# Side-chain swaps in a minibinder against a Brevibacillus DUF4306 protein

The target was a DUF4306 domain-containing protein from Brevibacillus.

Target sequence: MSIPQIVQKGIALILCIAGWYVTSESSILGRDAAFSYISGFKSIDPPEYLKLMENFIFSYQLAGGILLSIGLVYLLKGLDHQK

Starting binder sequence: MIKLIIKVLKIVFTVQKEQYKLEKAIVKAIVKKAKKSENSEEFFEVLRKYHEGLRNGGPEVKEVQRKIRRSKRKMKKTFLKDLIILIEDN

A model of the two together, with the target as the first chain:
Amino acid sequence: MSIPQIVQKGIALILCIAGWYVTSESSILGRDAAFSYISGFKSIDPPEYLKLMENFIFSYQLAGGILLSIGLVYLLKGLDHQK
Amino acid sequence: MIKLIIKVLKIVFTVQKEQYKLEKAIVKAIVKKAKKSENSEEFFEVLRKYHEGLRNGGPEVKEVQRKIRRSKRKMKKTFLKDLIILIEDN
């Protein structure tokens, strides 16, 4: 395996791990981000907070899913190309 | 290739979906309490206490958190195992 191929596989693997982490932890990451965002407020309407939290969680889901998908595509293409 | 990508995505979204249901249910319970009081400040204070409990919670909270972490770790190991098998088959 050549040095450029090793680097490509390493980068793809990092993307897979990062994507898995962000996606699987998206509810916790989004929950913590939403509360941190409002931490300077004295009050917030409950429906507005629920919507805010859902938006943060969805954003992490999307980012993690994209990273995981990209990492998997390049990892699998690297394996096929070695034939 | 597409089948493996779909399988991995289904597993990780299943893990996330269960945690999401829990967090949403907690917030809805807090909303229910605040709705009776019509006090946005009470909602904020109960929410703040919930987040403090996540960091400084007692044995029962820590046990629930540990069970969730164990389930997530199990699914992560399955994901890594599938990747290693794929690499070794080539």
């Amino acid at each position: 395996m050549s040095i450029p191929q090793i680097v490509q596989k390493g980068i793809a693997l990092i993307l897979c791990i990062a994507g898995w982490y962000v996606t699987s932890e998206s509810s916790i990451l989004g929950r913590d981000a939403a509360f941190s965002y409002i931490s300077g407020f004295k009050s917030i309407d409950p429906p507005e907070y629920l919507k805010l939290m859902e938006n943060f969680i969805f954003s992490y889901q999307l980012a993690g899913g994209i990273l995981l998908s990209i990492g998997l595509v390049y990892l699998l293409k690297g394996l096929d190309h070695q034939k | 290739m597409i089948k493996l990508i779909i399988k991995v995505l289904k597993i990780v979204f299943t893990v996330q979906k269960e945690q999401y249901k829990l967090e949403k249910a907690i917030v809805k319970a807090i909303v229910k309490k605040a709705k009776k009081s019509e006090n946005s400040e009470e909602f904020f204070e109960v929410l703040r206490k919930y987040h403090e409990g996540l960091r400084n919670g007692g044995p029962e909270v820590k046990e629930v958190q540990r069970k969730i972490r164990r389930s997530k770790r199990k699914m992560k190991k399955t994901f890594l195992k599938d990747l290693i098998i794929l690499i070794e088959d080539n």

However plausible, the structures and binding effects described here were computed, not measured.

## M1->F

The first variant, M1->F at the binder's N-terminus, scored below the starting design. Methionine had rested against target L76, whereas phenylalanine could not be placed reliably, leaving the structural cause uncertain. The starting design remained the current lead.

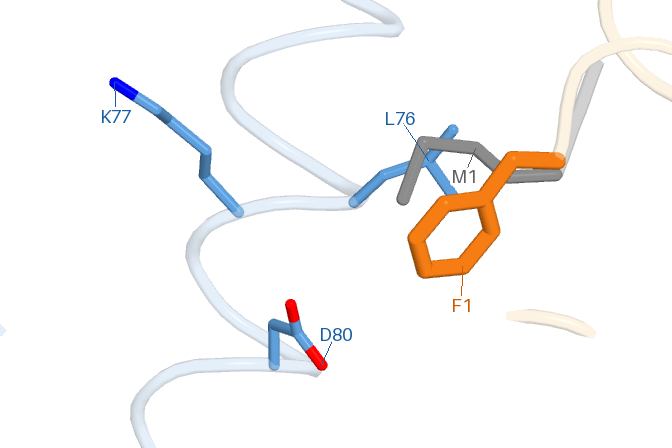
M1->F near target L76, K77 and D80, with the old side chain gray, the new one orange and target residues blue. Only one of the repeated predictions is pictured each time, with dashes for its possible hydrogen bonds; some don't hold up in repeat predictions, and the text doesn't count them.

## F44->L

Computed binding went up with F44->L in helix 2. Phenylalanine had contacted target I38, F41, K42 and S43; leucine lay against K42, S43 and I44. The smaller, still hydrophobic side chain may have suited this target loop better, although distant contacts also changed, with binder V15 meeting target W20 as binder M75 left it. The swap was carried forward.

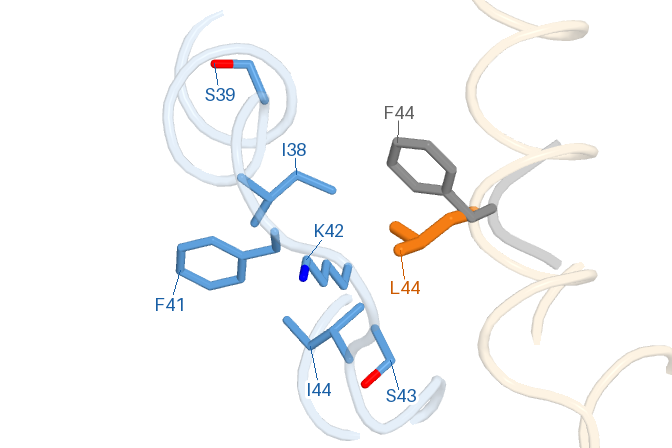
F44->L with target I38, S39, F41, K42, S43 and I44.

## L4->F and K72->L

Together, L4->F in helix 1 and K72->L in helix 3 had a negative predicted effect. Position 4 still touched target L76, but position 72 lost a salt bridge to target E25 and a hydrogen bond to the backbone of target S24. Binder K76 paired with E25 instead. Losing the lysine was a plausible cause, but the swaps were not separated, and neither was kept.

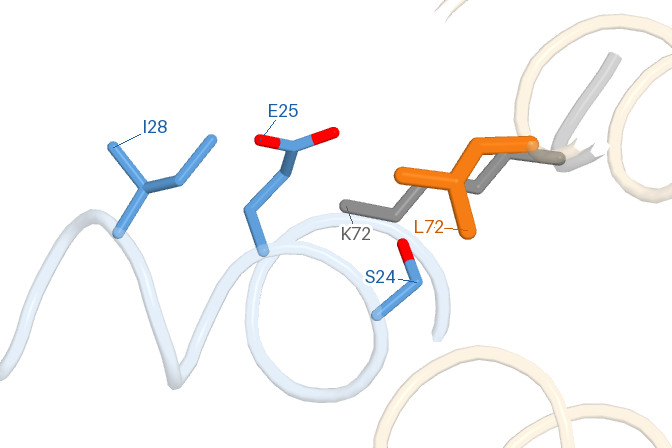
K72->L with target S24, E25 and I28.

## R55->K

The helix 2 swap R55->K scored about level with the current lead and was not adopted. It preserved the positive charge, and neither side chain made a lasting contact with the target.

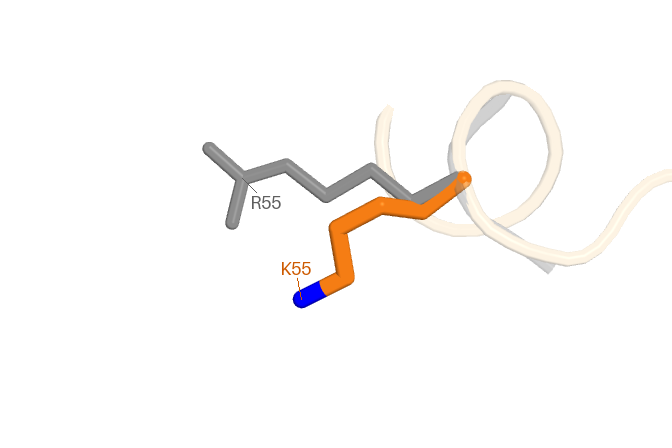
R55->K, with no target residue close enough to draw.

## I5->V and K35->R

Computed binding went down when helix 1 carried I5->V and K35->R. The shorter valine kept target L72 but no longer reached S69, and arginine lost the lysine's contact with target P47. Thinner packing at either end of the helix could have been responsible. Both swaps were dropped.

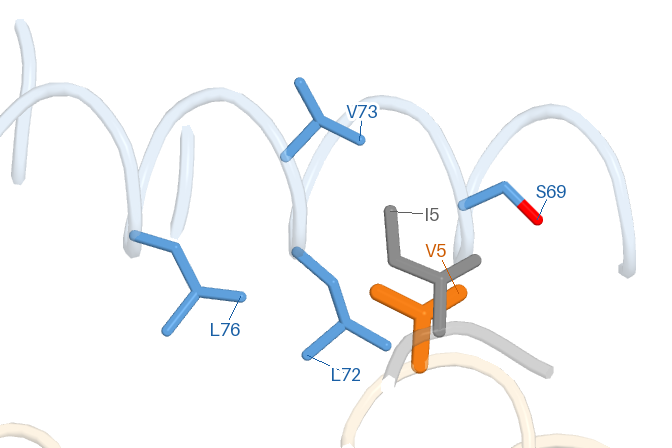
I5->V with target S69, L72, V73 and L76.

## F13->Y

The variant with F13->Y in helix 1 scored below the current lead. Phenylalanine had touched target T23 and Q61, while tyrosine kept only Q61. The added hydroxyl may have disturbed the seating of the helix, since binder V31 and A34 also came away from target P47 and P46, respectively. F13 was retained.

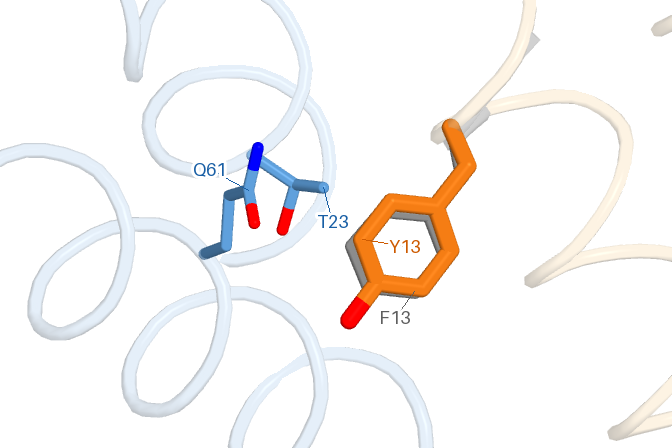
F13->Y beside target T23 and Q61.

## E23->R

The predicted effect of E23->R, a charge reversal in helix 1, was positive. Glutamate had formed a salt bridge with target R31; arginine instead lay against target I57, and the binder shifted its pose. Binder M1 gained target K77, and binder L4 and I5 gained target V73, while binder V8 and L9 left target L68. The benefit may therefore have come from the new seating as a whole. This variant became the current lead.

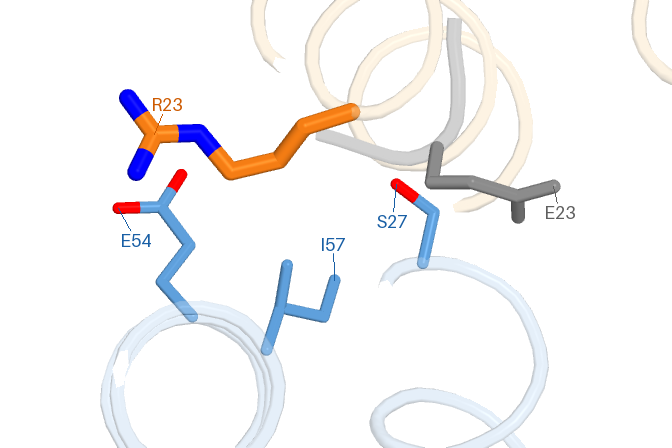
E23->R with target S27, E54 and I57, the old binder superimposed on the new pose.

## L22->I and R55->K

Combining L22->I in helix 1 with R55->K in helix 2 gave a variant that scored above the current lead. Isoleucine touched target S27 as leucine had, position 55 still had no stable partner, and binder Q19 lost contacts with target S24 and S26. These changes did not explain the gain. R55->K alone had been neutral, which hinted at L22->I, but that comparison preceded the change of pose. Both swaps were carried forward.

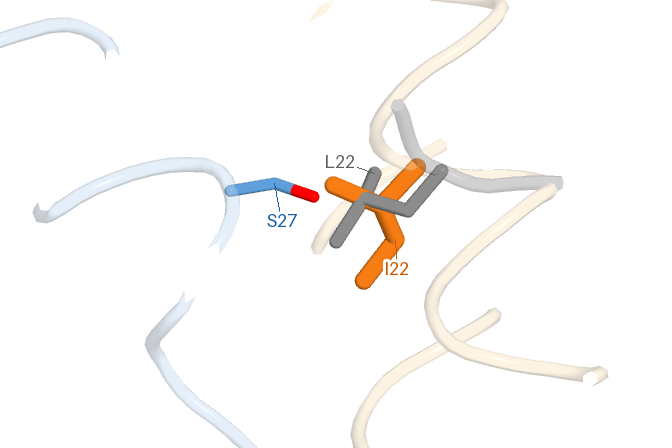
L22->I beside target S27.

## I2->L

Computed binding was essentially unchanged by I2->L at the start of helix 1. Neither isomer engaged the target consistently, and I2 was kept.

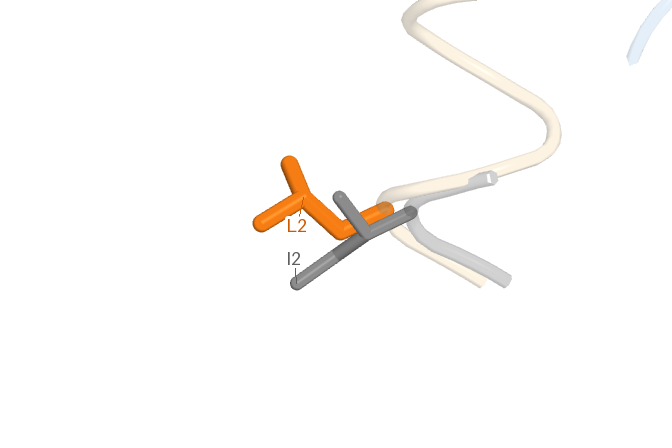
I2->L, with no target residue near enough to show.

## E52->Y

In helix 2, E52->Y had a roughly neutral predicted effect. Exchanging an acid for an aromatic ring was a substantial chemical change, but neither made a stable contact with the target. The current lead stood.

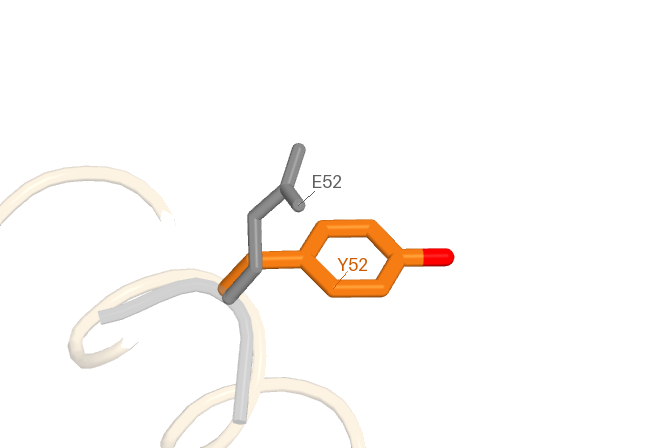
E52->Y, with no target residue within drawing range.

## R23->Q

Computed binding went down sharply with R23->Q in helix 1. In the current lead, R23 formed a salt bridge with target E54, lay against I57 and made a backbone hydrogen bond to S27. Glutamine instead touched target S27 and hydrogen-bonded to R31. The pose shifted, with binder V8 leaving target S69 and V73, and binder M1 and I5 returning to target L76.

Both glutamate and glutamine had thus turned toward target R31, suggesting that a long cationic side chain able to reach E54 supported the more favorable pose. R23 stayed.

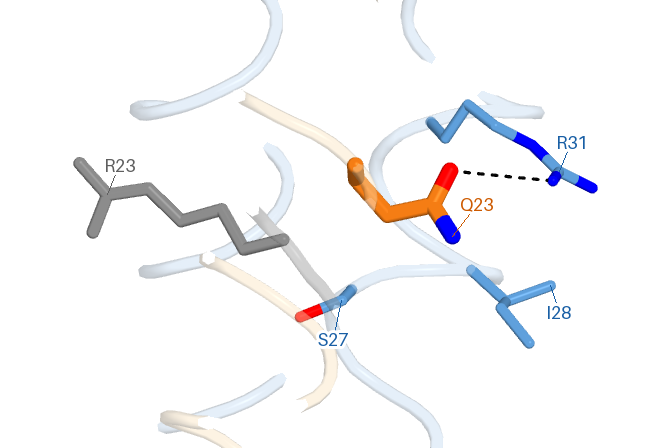
R23->Q with target S27, I28 and R31, the old binder superimposed on the new pose.

## R73->K

The variant carrying R73->K in helix 3 scored on a par with the current lead. The charge was conserved, and neither residue had a steady partner on the target. The swap was not taken up.

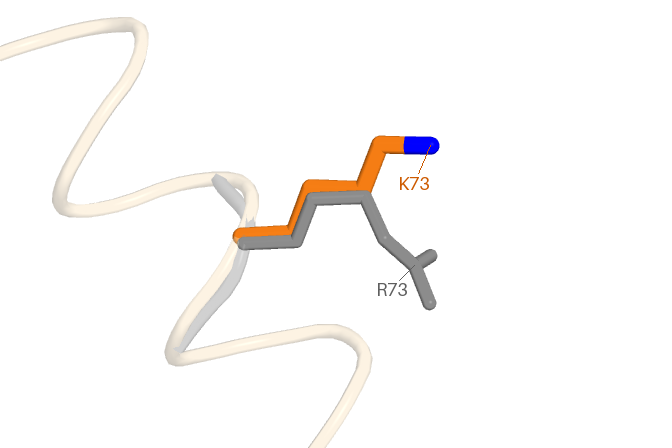
R73->K, with no target residue close enough to appear.

## M1->L

At the N-terminus, M1->L had a negative predicted effect. Methionine had lain against target V73 and K77, whereas leucine only grazed K77. As phenylalanine had also scored below methionine, albeit in the earlier pose, this position seemed to prefer a flexible, unbranched chain. M1 was retained.

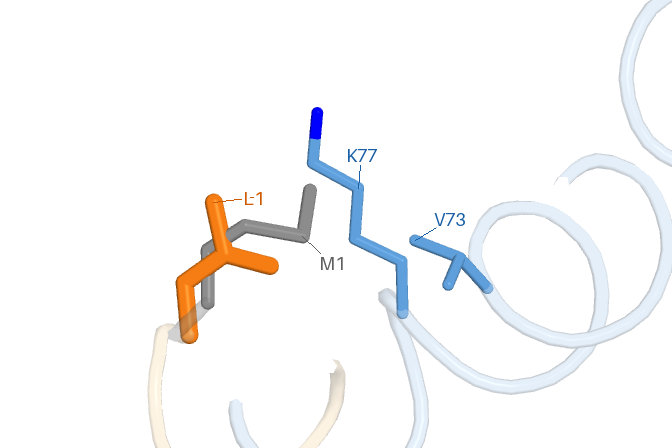
M1->L near target V73 and K77.

## K72->L

On its own, K72->L in helix 3 scored far below the current lead. The salt bridge to target E25 disappeared, and leucine merely brushed target S24, E25 and I28. With no accompanying swap, the result pointed to the charge pair as an important contact. The milder decline alongside L4->F might have reflected binder K76 standing in, though the pose also differed. K72 was kept.

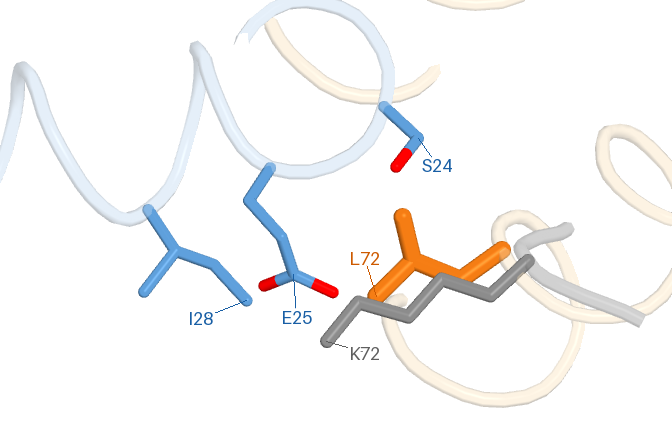
K72->L beside target S24, E25 and I28.

## R48->S

Computed binding held about steady with R48->S in helix 2. Serine maintained contact with target F35 but lost arginine's hydrogen bonds to the backbone of target S39 and F41. Those bonds apparently contributed little overall, perhaps because water can satisfy a loop backbone equally well. The current lead was unchanged.

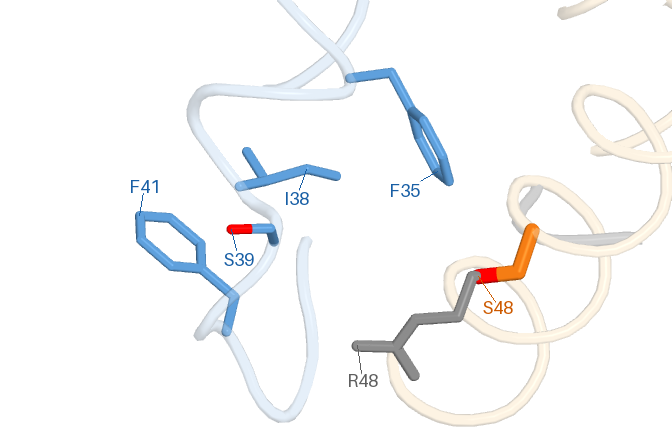
R48->S with target F35, I38, S39 and F41.

## I87->V

The predicted effect of I87->V, late in helix 3, was negligible. Isoleucine had rested on target L76, while valine made only glancing contact with L76 and L79. Close packing here therefore seemed dispensable. The swap was not carried forward.

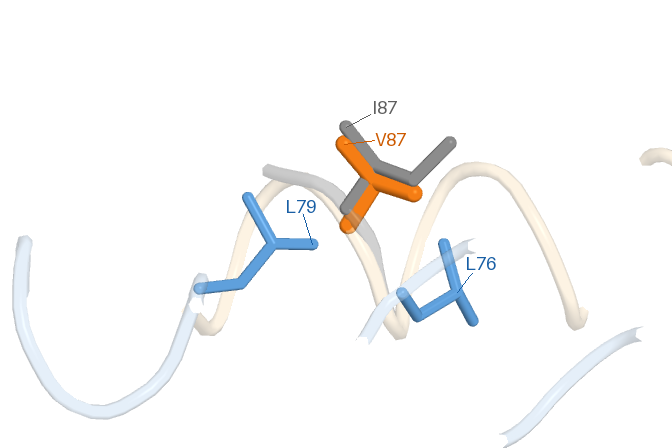
I87->V near target L76 and L79.

## I26->L and V27->E

The adjacent helix 1 swaps I26->L and V27->E together scored below the current lead. Leucine kept target S27 and R31 but lost M53. Valine at position 27 had only skimmed the target; glutamate reached target L50 but brought a negative charge close to target E54, the partner of binder R23. Repulsion, lost packing or both could have accounted for the decline, and the pair was discarded.

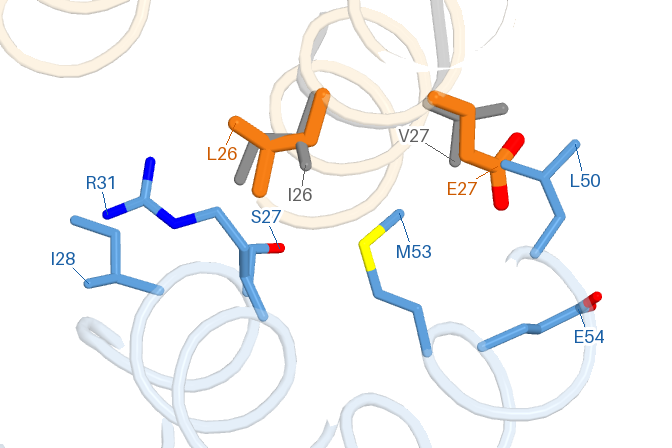
I26->L and V27->E with target S27, I28, R31, L50, M53 and E54.

## V12->Y

V12->Y in helix 1 had a strongly negative predicted effect. Valine had nestled against target G65, L68 and S69, where glycine's lack of a side chain allows helices to approach closely. Tyrosine found no stable contact, binder M1 lost target V73 and K77, and binder I5 also lost V73. The ring was probably too large for the site and displaced the start of the helix. V12 remained.

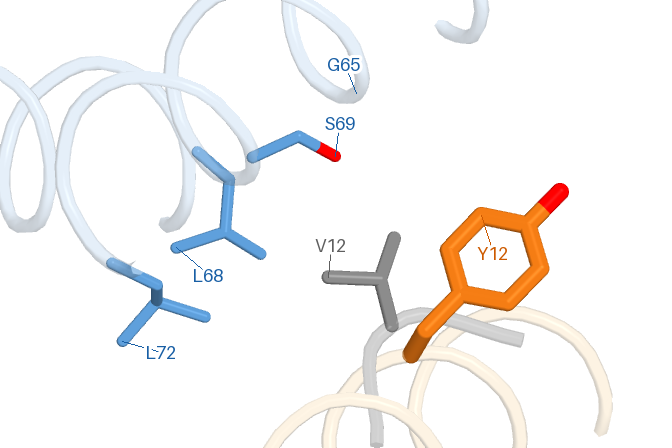
V12->Y with target G65, L68, S69 and L72.

## Q16->I and L47->F

With Q16->I in helix 1 and L47->F in helix 2, computed binding went down. Isoleucine could not replace glutamine's hydrogen bond to the backbone of target Q61 and scarcely reached target T23 and Q61. Nearby, the hydrogen bonds of binder Q19 rearranged. Phenylalanine kept target Y49 and added F35. The lost polar contact may have outweighed the added packing, but neither swap was tested alone, and neither was kept.

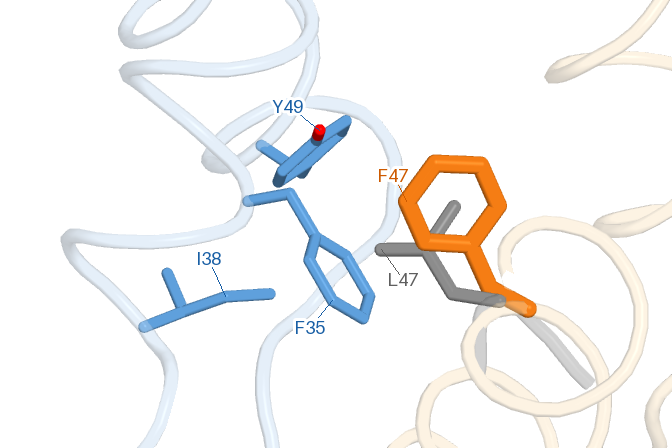
L47->F with target F35, I38 and Y49.

## The design with L22->I, E23->R, F44->L and R55->K

The best design overall carried L22->I, E23->R, F44->L and R55->K. It scored far above the starting design, and its interface was predicted with confidence.

Final binder sequence: MIKLIIKVLKIVFTVQKEQYKIRKAIVKAIVKKAKKSENSEEFLEVLRKYHEGLKNGGPEVKEVQRKIRRSKRKMKKTFLKDLIILIEDN

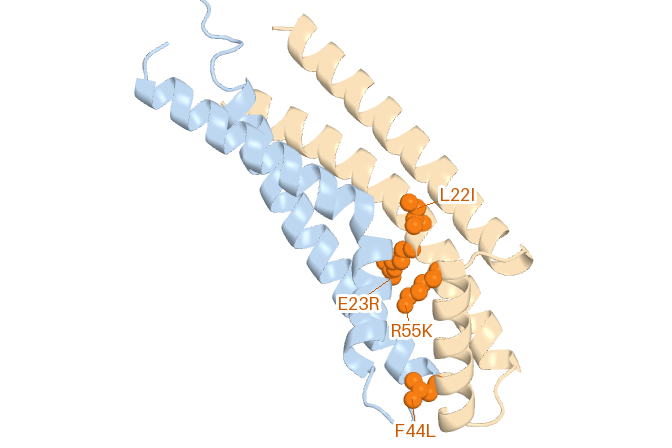
The final complex, with the target pale blue, the binder pale orange and side chains that differ from the start as orange spheres.

## What the predictions favored

The predictions favored positive side chains opposite two target acids: binder R23 against target E54, and binder K72 against target E25. An uncharged replacement at either position lowered computed binding sharply. They also favored a compact hydrophobic residue at binder position 12, facing target G65, L68 and S69, and a flexible methionine at position 1, against target V73 and K77. Leucine was preferred to phenylalanine at binder position 44, beside the target's F41 to S43 stretch, and phenylalanine to tyrosine at position 13 in the earlier pose.

In the final model, binder Q16 and Q19 hydrogen-bonded to the target backbone, while binder I5, V8, I22, I26, I30, F43 and F79 supplied further packing. Their individual contributions were not isolated.

The clearest things to avoid were bulk at binder position 12 and loss of positive charge at 23 or 72. Paired swaps argued more tentatively against an acid near target E54, a shorter side chain at binder position 5 and a nonpolar one at 16. Single swaps at binder positions 2, 48, 52, 55, 73 and 87 left computed binding about the same.